Nanobody substitutions against a Terrabacteria group phosphoesterase

The surface this nanobody covered on its target, a phosphoesterase from the Terrabacteria group, was a patch of beta strands bordered by loops and helical segments. It offered a mix of aliphatic side chains, polar side chains and accessible backbone. All structures and outcomes here were computed by structure prediction, and binding was never measured.

Target sequence: MATIGVLSDTHLPKKGPQLPGIVLDKLQGVDLILHAGDLTTVSVLQSLTQIAPVQAVAGNVDPPELAAQLGWTRIVNVAGNRIGLTHGHLGHGKSTPERAWNTFAGQRTDIIIFGHSHISHEEWRDGVLLLNPGSPTDKRRQPNFSFCLLHISQQIEIEWVFFV

Starting nanobody: EVQLVESGGGLVQPGGSLRLSCAASGFTVRDYVIGWFRQAPGQEREFVAWIVGKLNIHMYSDSAKGRFTISRDNAKNTVYLQMNSLKPEDTGVYFCAKGGPRSTNRESYDSWGQGTQVTVSS

Structure prediction before any mutation:
Amino acid sequence: MATIGVLSDTHLPKKGPQLPGIVLDKLQGVDLILHAGDLTTVSVLQSLTQIAPVQAVAGNVDPPELAAQLGWTRIVNVAGNRIGLTHGHLGHGKSTPERAWNTFAGQRTDIIIFGHSHISHEEWRDGVLLLNPGSPTDKRRQPNFSFCLLHISQQIEIEWVFFV
Amino acid sequence: EVQLVESGGGLVQPGGSLRLSCAASGFTVRDYVIGWFRQAPGQEREFVAWIVGKLNIHMYSDSAKGRFTISRDNAKNTVYLQMNSLKPEDTGVYFCAKGGPRSTNRESYDSWGQGTQVTVSS
Repeated sequence: MATIGVLSDTHLPKKGPQLPGIVLDKLQGVDLILHAGDLTTVSVLQSLTQIAPVQAVAGNVDPPELAAQLGWTRIVNVAGNRIGLTHGHLGHGKSTPERAWNTFAGQRTDIIIFGHSHISHEEWRDGVLLLNPGSPTDKRRQPNFSFCLLHISQQIEIEWVFFV
Repeated sequence: EVQLVESGGGLVQPGGSLRLSCAASGFTVRDYVIGWFRQAPGQEREFVAWIVGKLNIHMYSDSAKGRFTISRDNAKNTVYLQMNSLKPEDTGVYFCAKGGPRSTNRESYDSWGQGTQVTVSS
């Protein structure tokens, strides 16, 4: 079984001096952390790397030098699953989920993780999990802050973490 | 002493295959990020693939996807790069490198092998 922490849109330091304690506590012991962009400082990556290996992509408000370091898309292989990672601000489509979906057109994926909208999203489309963890620091109009853990074995299971 | 020794390079025709080996000593490959990089003449060293952890979590560059496979043999303390469908653009010196236990950033690779030459030409 692989356990993956999934975050997006942390917007630090603007939205606080550090990641919330519940985030750090829930991430203890995960095998990998994925961040779908809008960090917006390298210190977010440094904090997460203290817990597990981190893979991240840049979002629309990340500084240019960080965006050059991270890039816009990644595909990570975990436990026989191909995980596409993108922010969702680029590509074709009128909605964020559509842009994320279209970003990996022509590439085989089992999971597509995106961000940008700050809206938690869980959808199975053509056998592919299309997932936005929301934001653990900037919920906008959503009732809760959020992130999630993916548990991958014979099946993909999502553990949502919603908090106030 | 940390050492990384690449082998398996050579001359191959387009469409051919090579298997590169990275034999490590002085540390346990399972405990660190291990990366493959390559450098073409007159170009900067570029990322090819990395592997980390007991679950063999791994990633490929866009140019390597679908053609290259990174793998690890913990008993031999060795990381491999299987390269299929080779193209002239794959020509270069291939290096393996040891990163930290968790970081895949280019700046985190602190130990490098001498490299092995791969030449793809007809």

Numbering runs sequentially along each chain and follows no antibody scheme. At the start, the binder's CDR2 lay mainly against the strands and adjoining loops, CDR3 reached the target stretch from T49 to Q55, and framework residue K65 hydrogen bonded to target Q107. Every substitution was made in the binder, and each mutant was compared with the best design so far.

Changing N to E at position 56, in CDR2, made predicted binding stronger, and the substitution was kept. Both side chains only grazed target N77, so no new contact explained the gain. The added negative charge may have suited the surroundings of the loop.

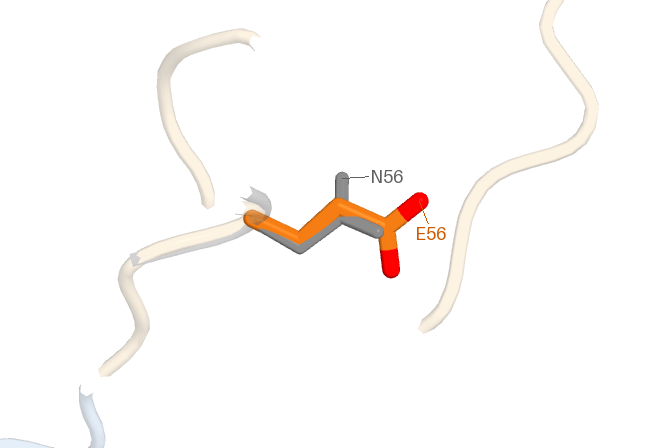
N to E at position 56, with the old side chain in gray and the new in orange; target residues, blue in close-ups, are too distant to appear here. Each close-up shows one of several predicted models, with close polar atoms joined by dashes; the discussion ignores those that don't recur across predictions.

With M to Y at position 59, predicted affinity was far lower, and methionine stayed. This CDR2 residue had rested against target R74, whereas the tyrosine mutant could not be placed reliably on the target. Methionine can bend along an arginine side chain, and a rigid aromatic ring probably could not fit the same space.

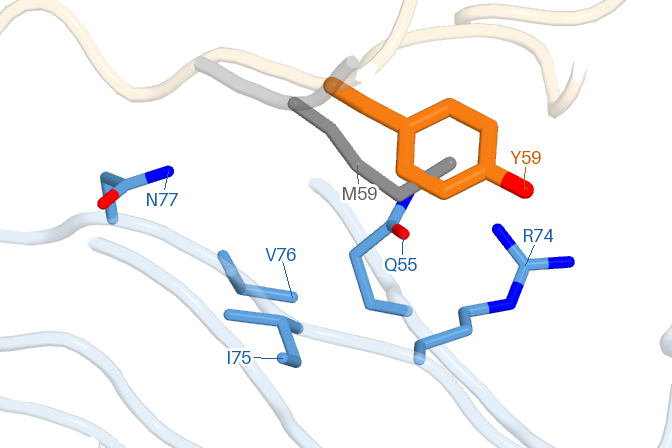
M to Y at position 59, with target Q55 and R74 through N77.

I to V at position 34, in CDR1, was favored by the calculation and carried forward. Neither residue made lasting contact with the target, so the interface gave no direct explanation. This position usually points into the nanobody core, where removing one carbon might have changed how the binding loops were supported.

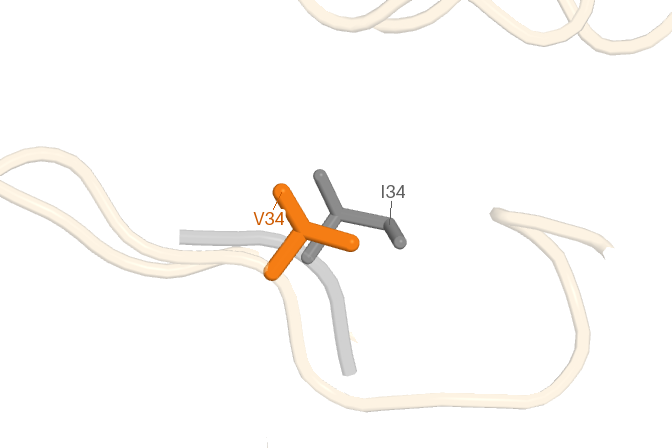
I to V at position 34, with no target residue near enough to draw.

I to L at position 57 made predicted binding much weaker and was discarded. The CDR2 isoleucine had nestled against target L32 and V78, two hydrophobic strand residues, and with leucine no dependable binding arrangement emerged. Since the two side chains are isomers, shape was the likely issue: isoleucine branches next to the backbone, and leucine one carbon farther out.

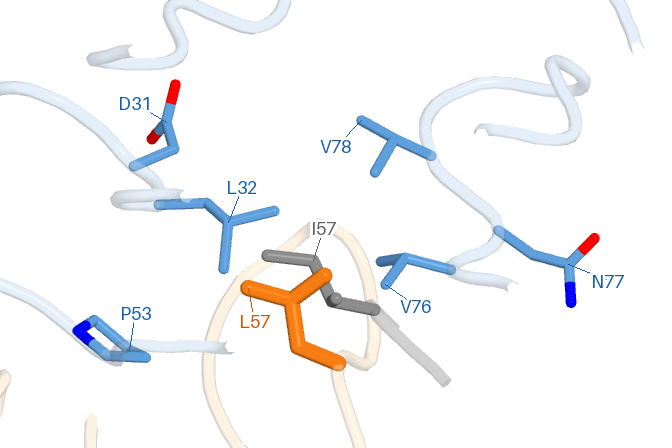
I to L at position 57, with target residues including D31, L32 and V78.

The mutant with R to K at position 102, in CDR3, was strongly disfavored by the calculation, so arginine remained. It had hydrogen bonded to the backbone of target T49 and Q50 while lying against T49, I51, A52 and P53. Lysine bonded to the backbone of Q50 and I51 and lost T49, and an added contact between binder I57 and target D31 did not compensate. The broad guanidinium group probably suited this helix end better than a single amine of the same charge.

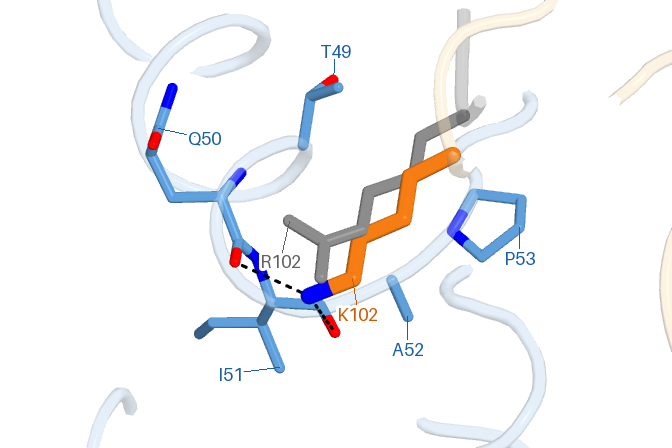
R to K at position 102, with target T49 through P53.

Predicted affinity fell sharply with H to A at position 58, and the substitution was dropped. This CDR2 histidine had leaned on target N77 and made backbone hydrogen bonds with it, including one between the two main chains. Alanine could in principle keep such bonds, yet the mutant had no well-defined placement, suggesting that the ring supplied packing or helped align the backbone.

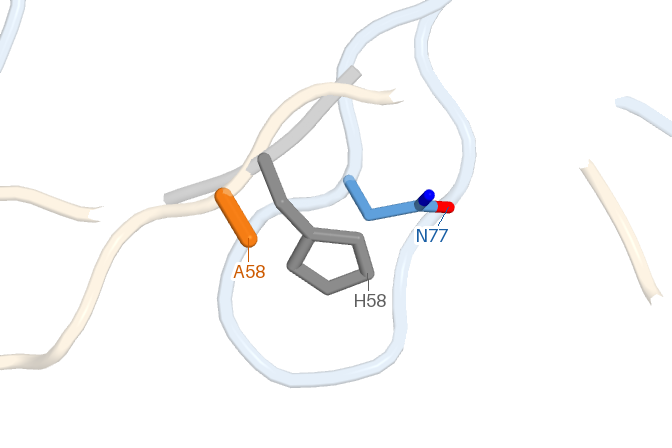
H to A at position 58, with target N77.

N to E at position 105 gave higher predicted affinity and joined the best design so far. The CDR3 asparagine had only brushed target Q69, a helix residue, while glutamate formed a hydrogen bond to it. Its extra methylene plausibly brought an acceptor within reach of the glutamine amide, although the new charge could also have contributed.

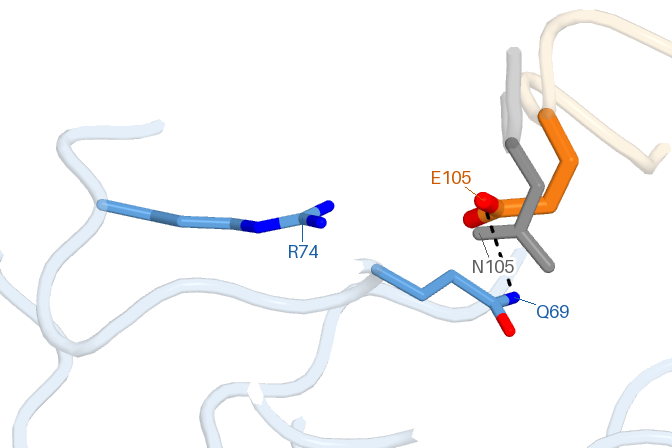
N to E at position 105, with target Q69 and R74.

For T to Q at position 104, also in CDR3, predicted binding was far weaker, and threonine was retained. Both residues hydrogen bonded to target Q55, so the contacts did not account for the loss. Perhaps short threonine already spanned the gap, and a longer side chain could make the bond only by bending or shifting the loop.

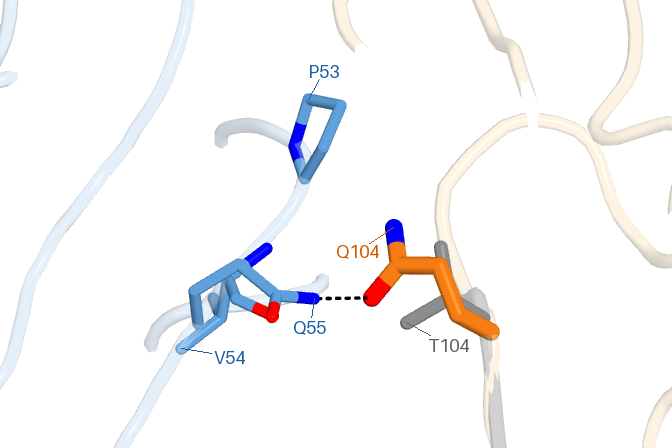
T to Q at position 104, with target P53, V54 and Q55.

S to Y at position 103 was heavily disfavored by the calculation and was not kept. Serine at this CDR3 site had scarcely reached target T49, whereas tyrosine pressed against it and hydrogen bonded to target Q69. The contacts alone would have suggested a gain. Accommodating the large phenol may have cost the loop more than those interactions returned.

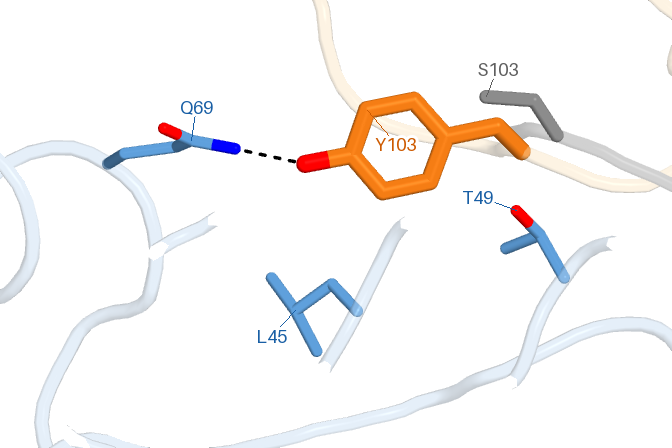
S to Y at position 103, with target L45, T49 and Q69.

Changing E to V at position 56 left predicted affinity much lower, so glutamate stayed. Valine made the same marginal contact with target N77, leaving the result unexplained by the interface. Glutamate had now outranked both asparagine and valine, which would fit a benefit from negative charge or an effect on the conformation of CDR2.

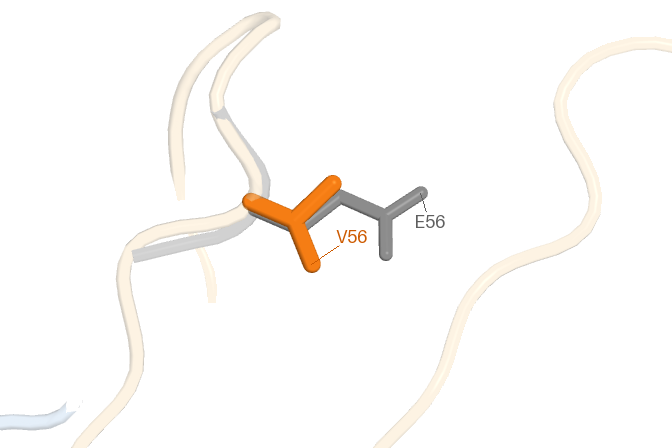
E to V at position 56, with no target residue close enough to show.

With S to H at position 103, predicted binding was essentially unchanged, and serine remained in the best design so far. Histidine settled against target T49, which serine had only skimmed. Its smaller ring was apparently easier to accommodate than that of tyrosine, but in neither mutant did closer contact with T49 bring an advantage.

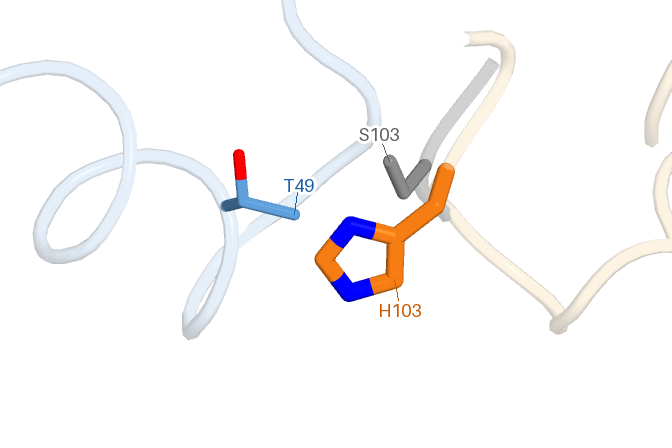
S to H at position 103, with target T49.

M to L at position 59 produced far weaker predicted binding and was set aside. Leucine still lay against target R74, as methionine had, so there was no missing contact to blame. Together with the tyrosine result, this suggested that the site preferred a slender, unbranched side chain and that hydrophobicity alone was insufficient.

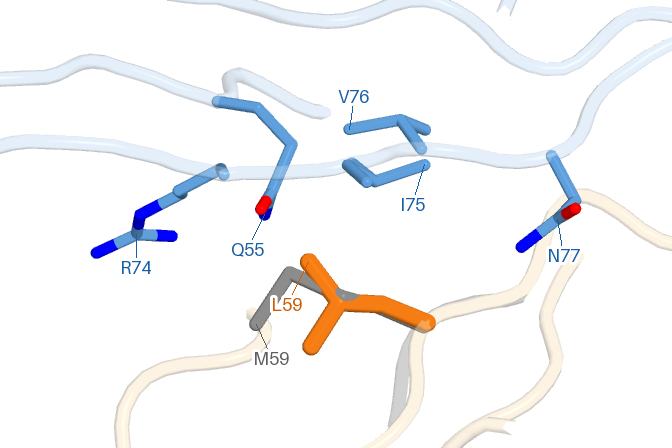
M to L at position 59, with target Q55 and R74 through N77.

For L to A at position 55, in CDR2, predicted affinity was higher, and alanine was carried forward. Leucine had touched target A2 and D31, while alanine kept only D31. Elsewhere, binder V52 regained a contact with target P53 seen in the starting design, and binder R102 lost its hydrogen bond to the backbone of target Q50. Trimming a bulky hydrophobic group beside an aspartate may have let the loop settle more comfortably.

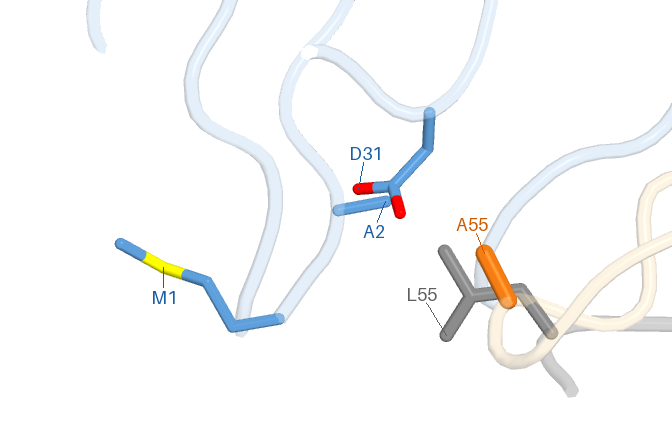
L to A at position 55, with target M1, A2 and D31.

I to N at position 57 was strongly disfavored by the calculation, and isoleucine was kept. By then it contacted target D31, L32 and V78, while the asparagine mutant found no convincing position on the target. A polar amide is a poor partner for leucine and valine, so this site seemed to need hydrophobic character as well as a particular shape.

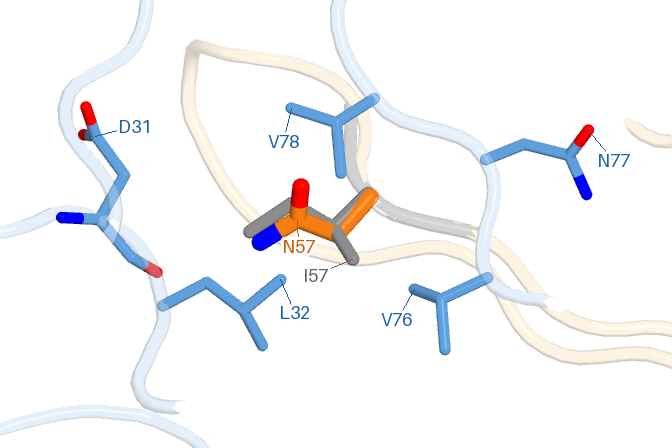
I to N at position 57, overlaid on the earlier design's pose, with target D31, L32 and V76 through V78.

After R to V at position 102, predicted binding was much weaker, and the mutant was discarded. Arginine had stretched across target T49, Q50, A52 and P53 and hydrogen bonded to the T49 backbone. With valine, the placement of the binder became uncertain. Valine has neither the reach nor a side-chain donor, which fitted the earlier inference that arginine's geometry mattered.

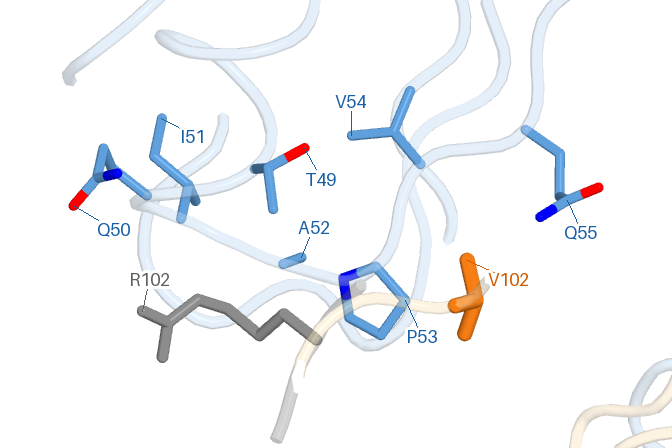
R to V at position 102, overlaid on the earlier design's pose, with target T49 through Q55.

E to R at position 105 lowered predicted affinity, so glutamate was retained. In the best design so far, glutamate now made only a glancing contact with target Q69, as did arginine, so a lost hydrogen bond could not explain the result. A preference for negative charge, perhaps owing to target R74 nearby, would fit all three residues tried here.

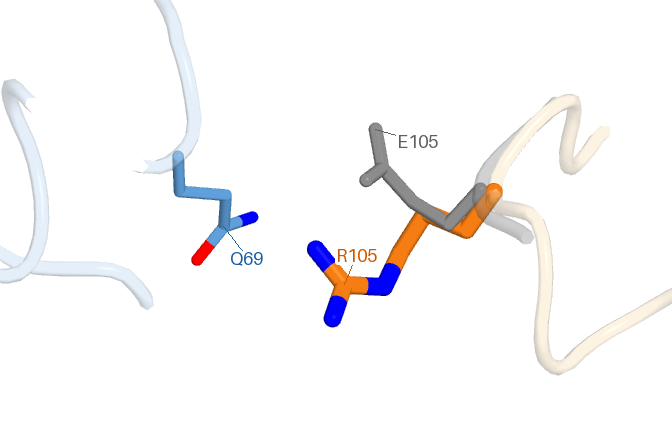
E to R at position 105, with target Q69.

The mutant with W to Q at position 50 had far lower predicted affinity and was not taken forward. Tryptophan, at the start of CDR2, had lain against target Q55, and its replacement left no trustworthy model of the complex. The indole probably gave that target side chain a broad, rigid face to rest on, which a flexible glutamine could not supply.

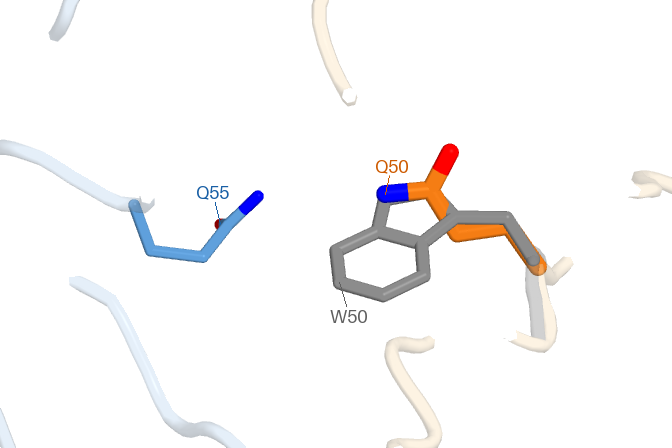
W to Q at position 50, with target Q55.

The best design overall combined N to E at position 56, I to V at position 34, N to E at position 105 and L to A at position 55. Its predicted binding was far stronger than that of the starting nanobody, and its interface was modelled with confidence.

Final nanobody: EVQLVESGGGLVQPGGSLRLSCAASGFTVRDYVVGWFRQAPGQEREFVAWIVGKAEIHMYSDSAKGRFTISRDNAKNTVYLQMNSLKPEDTGVYFCAKGGPRSTERESYDSWGQGTQVTVSS

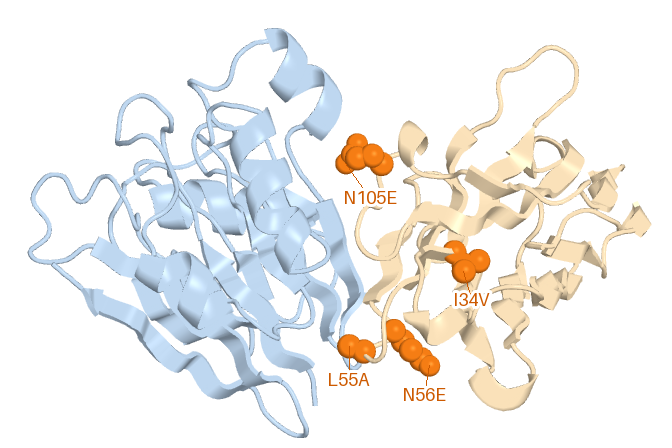
The whole final complex, with the target in pale blue, the binder in pale orange and the side chains that differ from the start as orange spheres.

For this target, the predictions favored an interface carried by binder W50, I57, H58 and M59 in CDR2 and R102 and T104 in CDR3. In CDR2, that meant a broad aromatic against target Q55, a beta-branched hydrophobic residue on L32 and V78, a histidine with its backbone paired to N77, and a flexible, unbranched chain along R74. In CDR3, it meant arginine reaching the target backbone at T49 and a short hydrogen-bonding residue facing Q55. Binder V52 also contacted target P53 but was never varied.

Around those positions, the predictions favored a small residue at binder position 55, valine at 34 and glutamate at 56 and 105, with serine or histidine acceptable at 103. They argued against tyrosine at 103, valine at 56 and arginine at 105. They also disfavored every replacement tried at the main contacts, including seemingly conservative ones such as leucine for isoleucine or methionine, and lysine for arginine.